Substitutions in a minibinder against a bacterial DNA-binding protein

Target, a bacterial DNA-binding protein or one domain of it: MTFIDFKKLLLDAEITIPKFSKLIKVSEKNLQAYKQKGVVPNTIAVIVTCFSQMKKNGMDYHSIIDSLELEAKTKKGAGFSKKEKDNSHKTKQKINID

Starting binder: SEELMVAILESALRQYRAGEVSEAGFRRFVDGLEAVLDASPDEDEDDREFVRALRRIIRRLRRELEAS

Every structure and binding outcome here is a computed prediction, not a measurement.

Problem: What does p.Ser1Glu + p.Phe29Glu + p.Leu33Met do to the starting binder?

Solution: It brings a large predicted loss. Binder Phe29 originally lies against target Cys50, Gln53, Met54 and Met59, Leu33 against target Val46 and Cys50, and Ser1 at the fringe. The variant cannot be placed reliably, perhaps because glutamate suits this greasy patch poorly. The starting binder remains the parent, the design each variant builds on until one surpasses it.

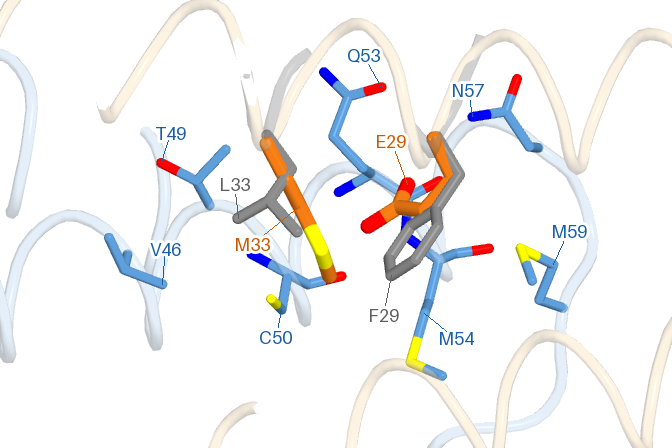
p.Phe29Glu + p.Leu33Met overlaid on the parent's pose near target Val46, Cys50 and Met54, with old side chains gray, new ones orange and target residues blue. Each close-up shows one of several predicted models, with close polar atoms joined by dashes; the description keeps to bonds found in a majority of the models.

Problem: How does p.Ile8Val + p.Gln15Trp + p.Phe50His fare?

Solution: The calculation strongly disfavors it and finds no dependable pose. In the parent, Ile8 meets target Cys50, Phe51, Met54 and Ile64, Gln15 hydrogen-bonds to the backbone of target Asp60, and Phe50 covers target Asn42, Thr43 and Val46. With all three altered, the blame cannot be divided.

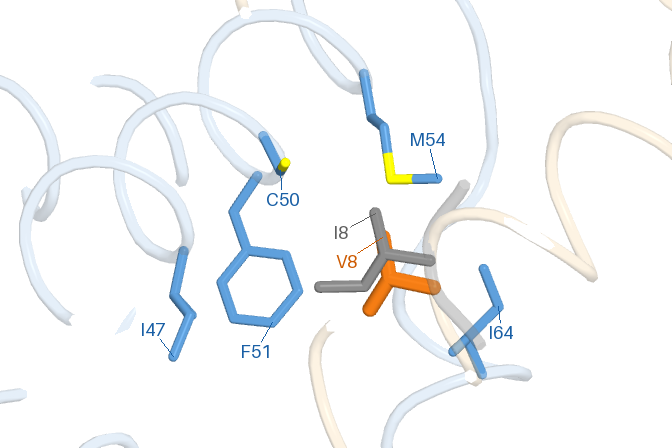
p.Ile8Val among target Cys50, Phe51, Met54 and Ile64.

Problem: What follows from p.Gln15Lys + p.Phe29Leu + p.Ser40Arg?

Solution: The variant is predicted to bind far more weakly. Binder Lys15 leaves target Asp60 for Ile64, and binder Leu29 no longer reaches target Gln53. Binder Arg40 adds hydrogen bonds to target Asn42 and the Val40 backbone, apparently without compensating.

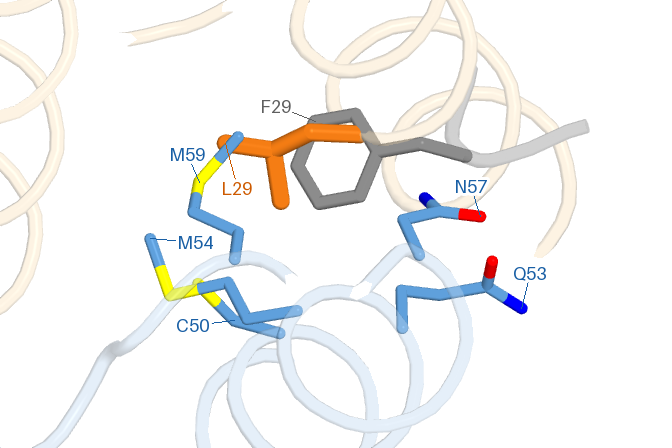
p.Phe29Leu beside target Cys50, Gln53, Met54 and Met59.

Problem: What is the effect of p.Ser40Ile?

Solution: It is predicted to be tolerated, with no real change. In this binder loop, isoleucine rests against target Asn42, which serine only grazes. Binder Leu37 takes over from Leu54 on target Val46, and target Met59 gains contacts, but no net advantage emerges and Ser40 stays.

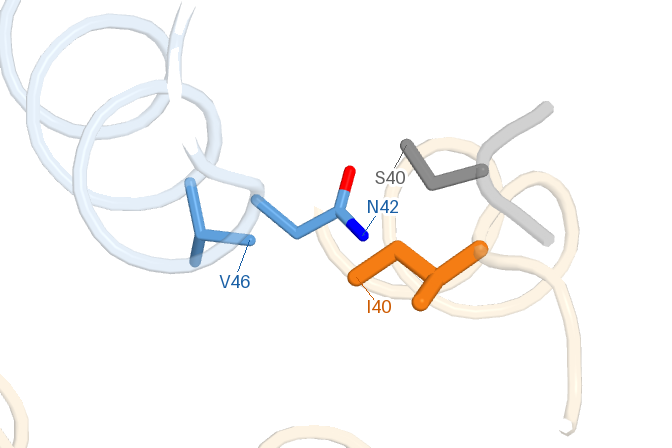
p.Ser40Ile near target Asn42 and Val46.

Problem: What about the neighboring p.Pro41Gln?

Solution: Predicted binding is about the same, so the parent stands. Binder Pro41 hardly meets target Asn42, whereas Gln41 forms a backbone hydrogen bond with it. Such a bond in a loop may merely replace one to water.

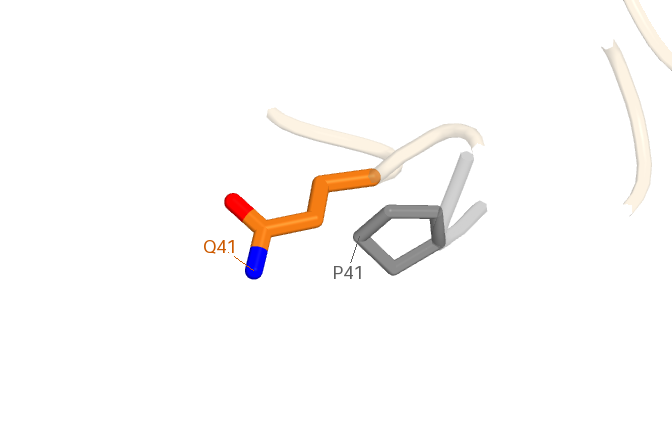
p.Pro41Gln, with no target residue close enough to draw.

Problem: How does p.Ile8Leu + p.Ala24Glu compare with the parent?

Solution: It gives a predicted gain, and both substitutions carry forward. In the binder's first helix, Leu8 keeps isoleucine's target partners, Cys50, Phe51, Met54 and Ile64, while position 24 has no lasting contact either way. Binder Leu4 gains target Phe51, and binder Gln15 and Phe26 gain target Met59, although Arg28 loses its hydrogen bond to target Asn57. Leucine's different branching may seat the helix better, but neither substitution is tested alone.

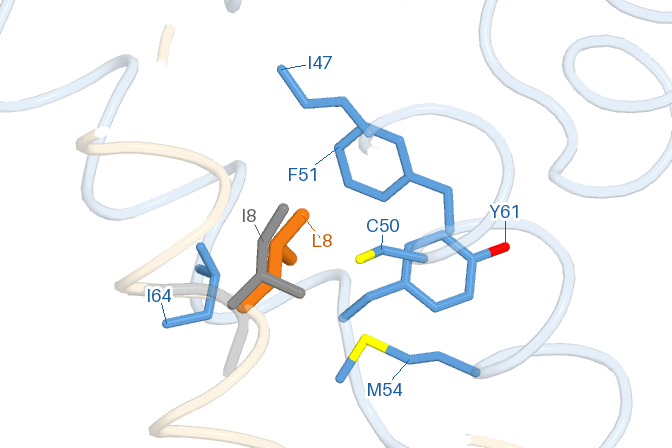
p.Ile8Leu among target Cys50, Phe51, Met54 and Ile64.

Problem: What happens with p.Leu9Arg + p.Phe29Leu?

Solution: The pair is predicted to diminish binding sharply. Binder Arg9 gives up leucine's faint touch on target Cys50, and binder Leu29 keeps target Cys50 and Met59 but drops Gln53 and Met54. Binder Leu8 also loses target Met54. Thinner hydrophobic packing probably outweighs a new salt bridge from binder Glu3 to target Lys75.

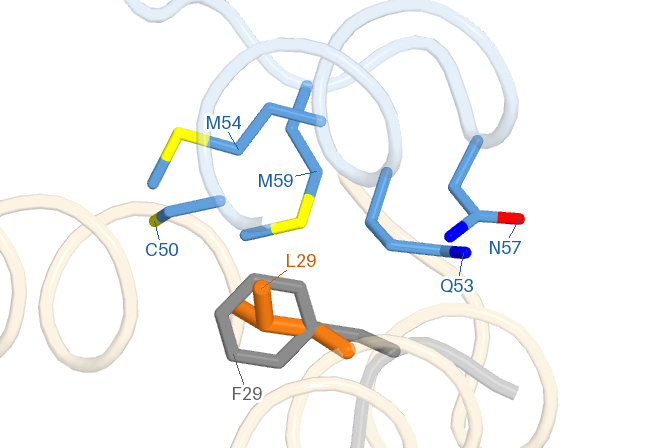
p.Phe29Leu facing target Cys50, Gln53, Met54 and Met59.

Problem: Where does p.Phe26Ile + p.Phe29Lys + p.Leu33Phe lead?

Solution: It leads to a large predicted loss, with no trustworthy pose. All three sit in the binder's second helix, which in the parent covers target Thr49, Cys50, Gln53, Met54 and Met59 through these positions. A charge at 29 is again a plausible cause, though extra bulk at 33 could contribute.

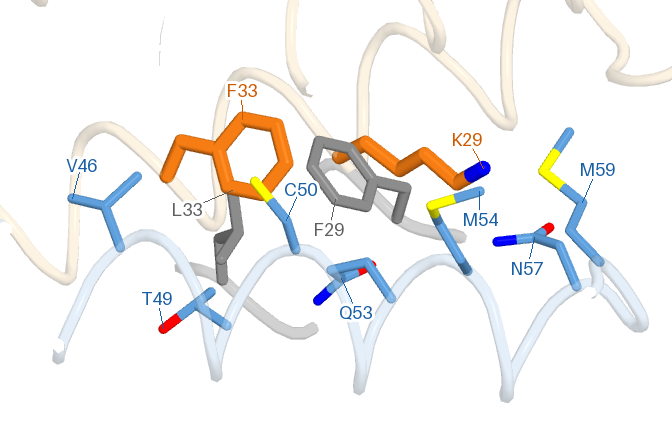
p.Phe29Lys + p.Leu33Phe near target Thr49, Cys50, Met54 and Met59.

Problem: What does p.Gln15Lys do alone?

Solution: It is predicted to be severely damaging. Binder Lys15 still touches target Met59 but loses both the packing on target Asp60 and the hydrogen bond to its backbone. A nearby aspartate might seem to invite lysine, yet this site appears to prefer the geometry of glutamine's neutral amide.

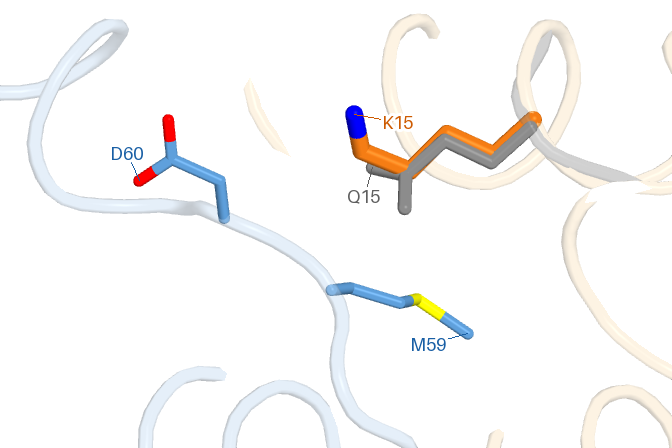
p.Gln15Lys near target Met59 and Asp60, with the parent overlaid on the new pose.

Problem: How does the calculation judge p.Ser1Thr + p.Phe29Leu?

Solution: It disfavors the pair. Binder Thr1 settles against target Ile24 and Ile47, which serine only brushes, and Leu29 retains phenylalanine's partners this time. However, binder Asp47 and Phe50 lose their packing on target Asn42. Every variant carrying Leu29 falls behind, suggesting that the broad aromatic ring fills this site better.

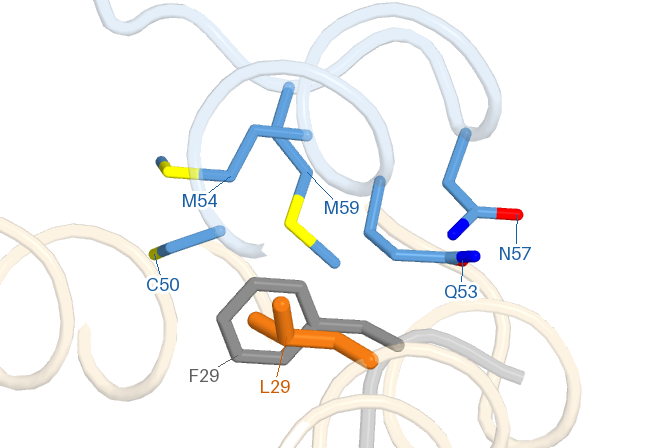
p.Phe29Leu with target Cys50, Gln53, Met54 and Met59.

Problem: What comes of p.Leu9Tyr?

Solution: Weaker binding is predicted. Binder Leu9 just skims target Cys50, and tyrosine finds no stable partner. Binder Leu33 loses target Thr49, and Asp47 loses target Asn42, so the larger ring may act indirectly by shifting the binder's helices.

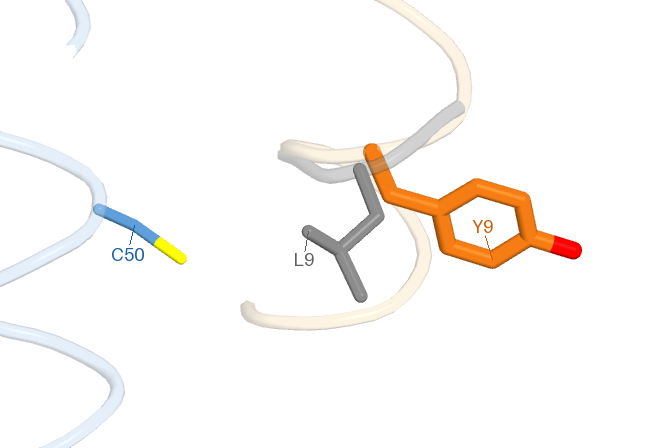
p.Leu9Tyr near target Cys50.

Problem: How does p.Val30Ile + p.Val36Lys + p.Ala39Ser fare?

Solution: It is predicted to boost binding and becomes the parent. Of these second-helix positions, only 36 steadily touches the target: lysine keeps valine's contacts with target Ala45 and Thr49 and adds Val46, plausibly through its long hydrocarbon stem. Binder Met5 also gains target Ile47 and Cys50, and Ala12 gains target Met59, while some contacts lapse, including Leu8 with target Ile64. The credit belongs to the trio together.

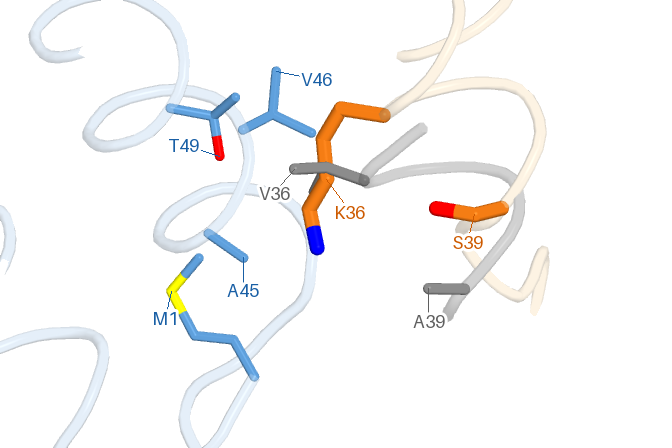
p.Val36Lys + p.Ala39Ser near target Met1, Ala45, Val46 and Thr49.

Problem: What is the effect of p.Met5Leu?

Solution: The result is a predicted loss. Binder Leu5 meets the same target residues as methionine, Val46, Ile47 and Cys50, but contacts shift elsewhere: binder Ala12, Lys36 and Leu37 lose target Met59, Ala45 and Val46, respectively. Flexible, unbranched methionine may follow this surface more closely.

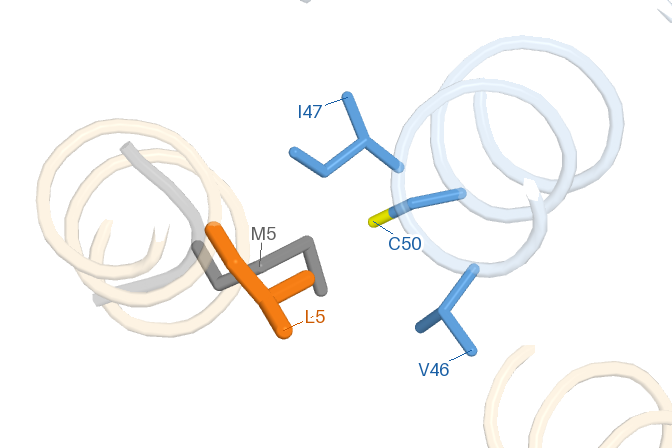
p.Met5Leu against target Val46, Ile47 and Cys50.

Problem: What does p.Ser40Ile do in the present parent?

Solution: The variant is predicted to bind more tightly, and Ile40 is kept. Binder Ser40 hydrogen-bonds to target Asn42 in this parent. Isoleucine leans on that residue instead, while binder Asp47 gains both packing and a hydrogen bond there. Asp47 already has those contacts in the starting binder, which may explain why the same substitution is neutral in that setting.

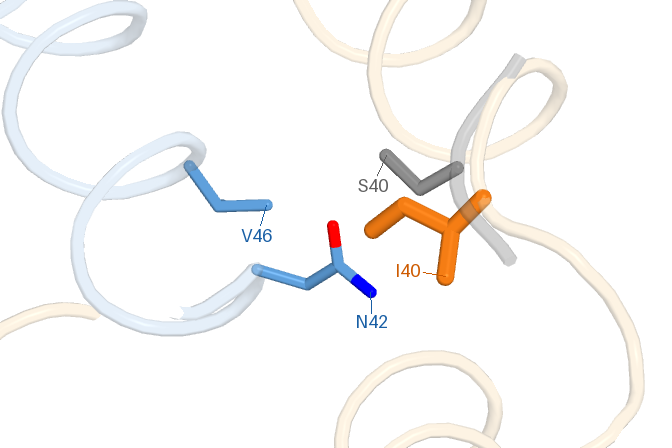
p.Ser40Ile beside target Asn42 and Val46.

Problem: What follows from p.Ser1Met + p.Met5Leu?

Solution: The pair is predicted to diminish binding. Binder Met1 spreads over target Ile24, Thr43, Ile44 and Ile47, where serine only grazes Ile47. Binder Leu5 keeps methionine's partners, but Leu4 loses target Ile47. Since p.Met5Leu is disfavored alone, it may account for the loss here.

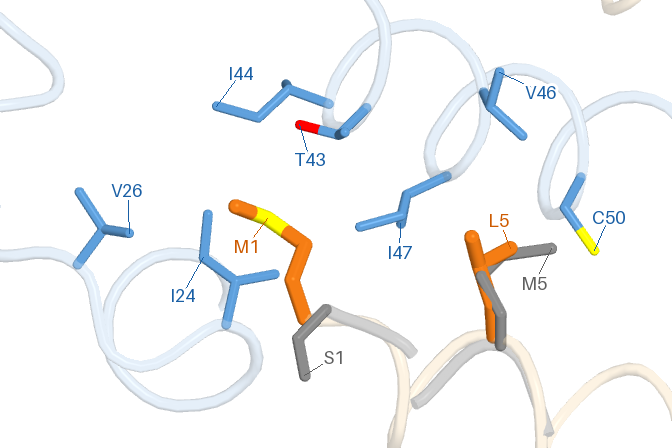
p.Ser1Met + p.Met5Leu near target Ile24, Thr43, Val46 and Ile47.

Problem: How does p.Ser11Glu compare?

Solution: It is predicted to be damaging. Either side chain touches target Ile64, but binder Ala12 loses target Met59, and Gln15 loses its packing on target Asp60. A negative charge may sit poorly between a hydrophobic residue and an acidic one.

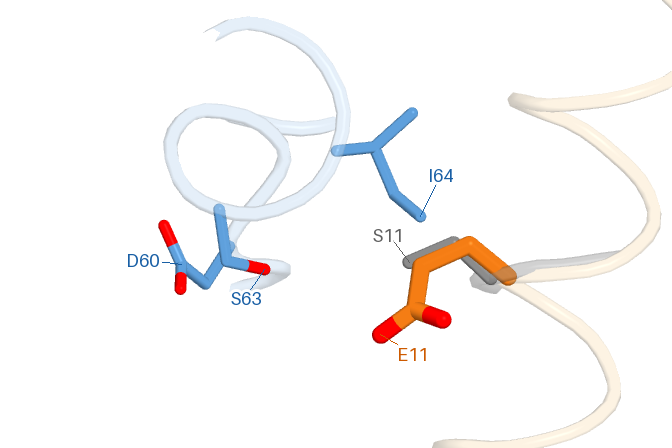
p.Ser11Glu near target Asp60, Ser63 and Ile64.

Problem: What about p.Ser1Met + p.Gly25Ala?

Solution: This variant is disfavored by the calculation. Binder Met1 again reaches target Ile24, Thr43, Ile44 and Ile47, while Ala25, like glycine, scarcely meets target Asn57 and Met59. Binder Ala12 loses target Met59, but the contacts do not clearly explain the outcome.

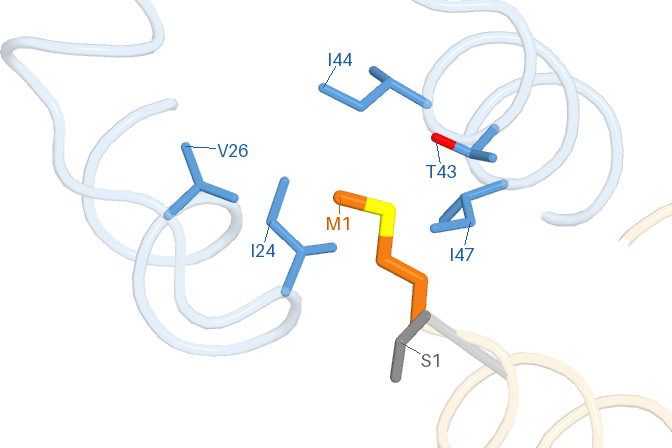
p.Ser1Met among target Ile24, Thr43, Ile44 and Ile47.

Problem: What happens with p.Leu4Met + p.Ser11Met?

Solution: A large loss is predicted. Binder Met4 extends beyond target Ile47 to Leu23, Phe51 and Leu68, and binder Met11 keeps serine's contact with target Ile64. These contacts leave the loss unexplained, though two longer side chains might crowd the first helix against the target.

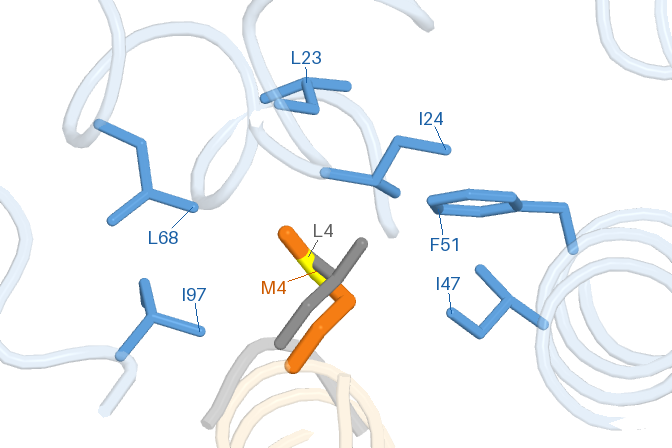
p.Leu4Met among target Leu23, Ile47, Phe51 and Leu68.

Problem: Where does p.Ser1Trp + p.Ser11Ala + p.Gly25Gln lead?

Solution: The variant is predicted to bind much more weakly. Despite its size, binder Trp1 only brushes target Ile47, as serine does. Binder Ala11 stays on target Ile64, and Gln25 makes firmer contact with target Asn57. Meanwhile, binder Leu4 loses target Ile47 and Met5 loses target Val46, suggesting that the start of the first helix is displaced.

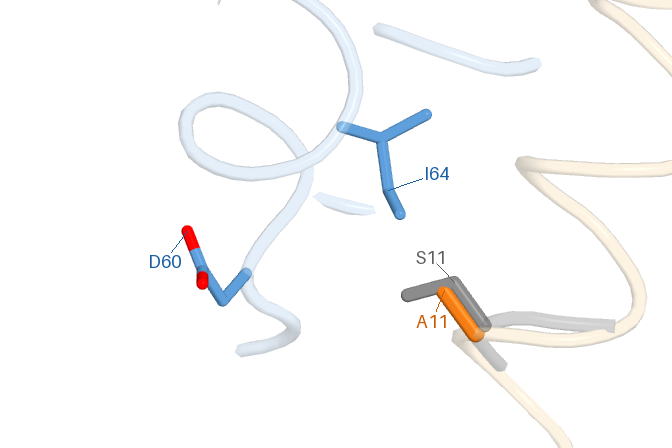
p.Ser11Ala near target Asp60 and Ile64, with the parent overlaid on the new pose.

The best design carries p.Ile8Leu + p.Ala24Glu + p.Val30Ile + p.Val36Lys + p.Ala39Ser + p.Ser40Ile. It shows a large predicted gain over the start, with a confidently modeled interface.

Final binder: SEELMVALLESALRQYRAGEVSEEGFRRFIDGLEAKLDSIPDEDEDDREFVRALRRIIRRLRRELEAS

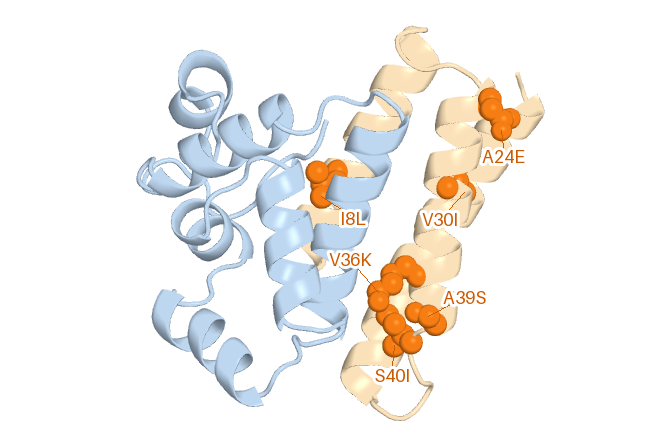
The whole final complex, with the target pale blue, the binder pale orange and side chains that differ from the start as orange spheres.

The predictions favor a binder that lays well-fitted hydrophobic side chains along the target helix bearing Val46, Ile47, Cys50, Phe51 and Met54, and onto target Met59 beyond it. Binder Leu4, flexible Met5, Leu8 and aromatic Phe29 form this core, supported by Ala12, Val21, Leu33, Leu37, Phe50 and the long side chain of Lys36. Polar anchors flank it: binder Gln15 bonds to the backbone of target Asp60, and binder Asp47 bonds to target Asn42, with Ile40 packed alongside.

The calculation disfavors leucine at binder position 5, tyrosine at 9, glutamate at 11 and especially lysine at 15. Combined substitutions also argue, less directly, against replacing Phe29 with leucine or a charged residue, and against enlarging binder Ser1 or Gly25. Preserving the fit of the core and its anchors appears to matter more to predicted binding than reaching additional target residues.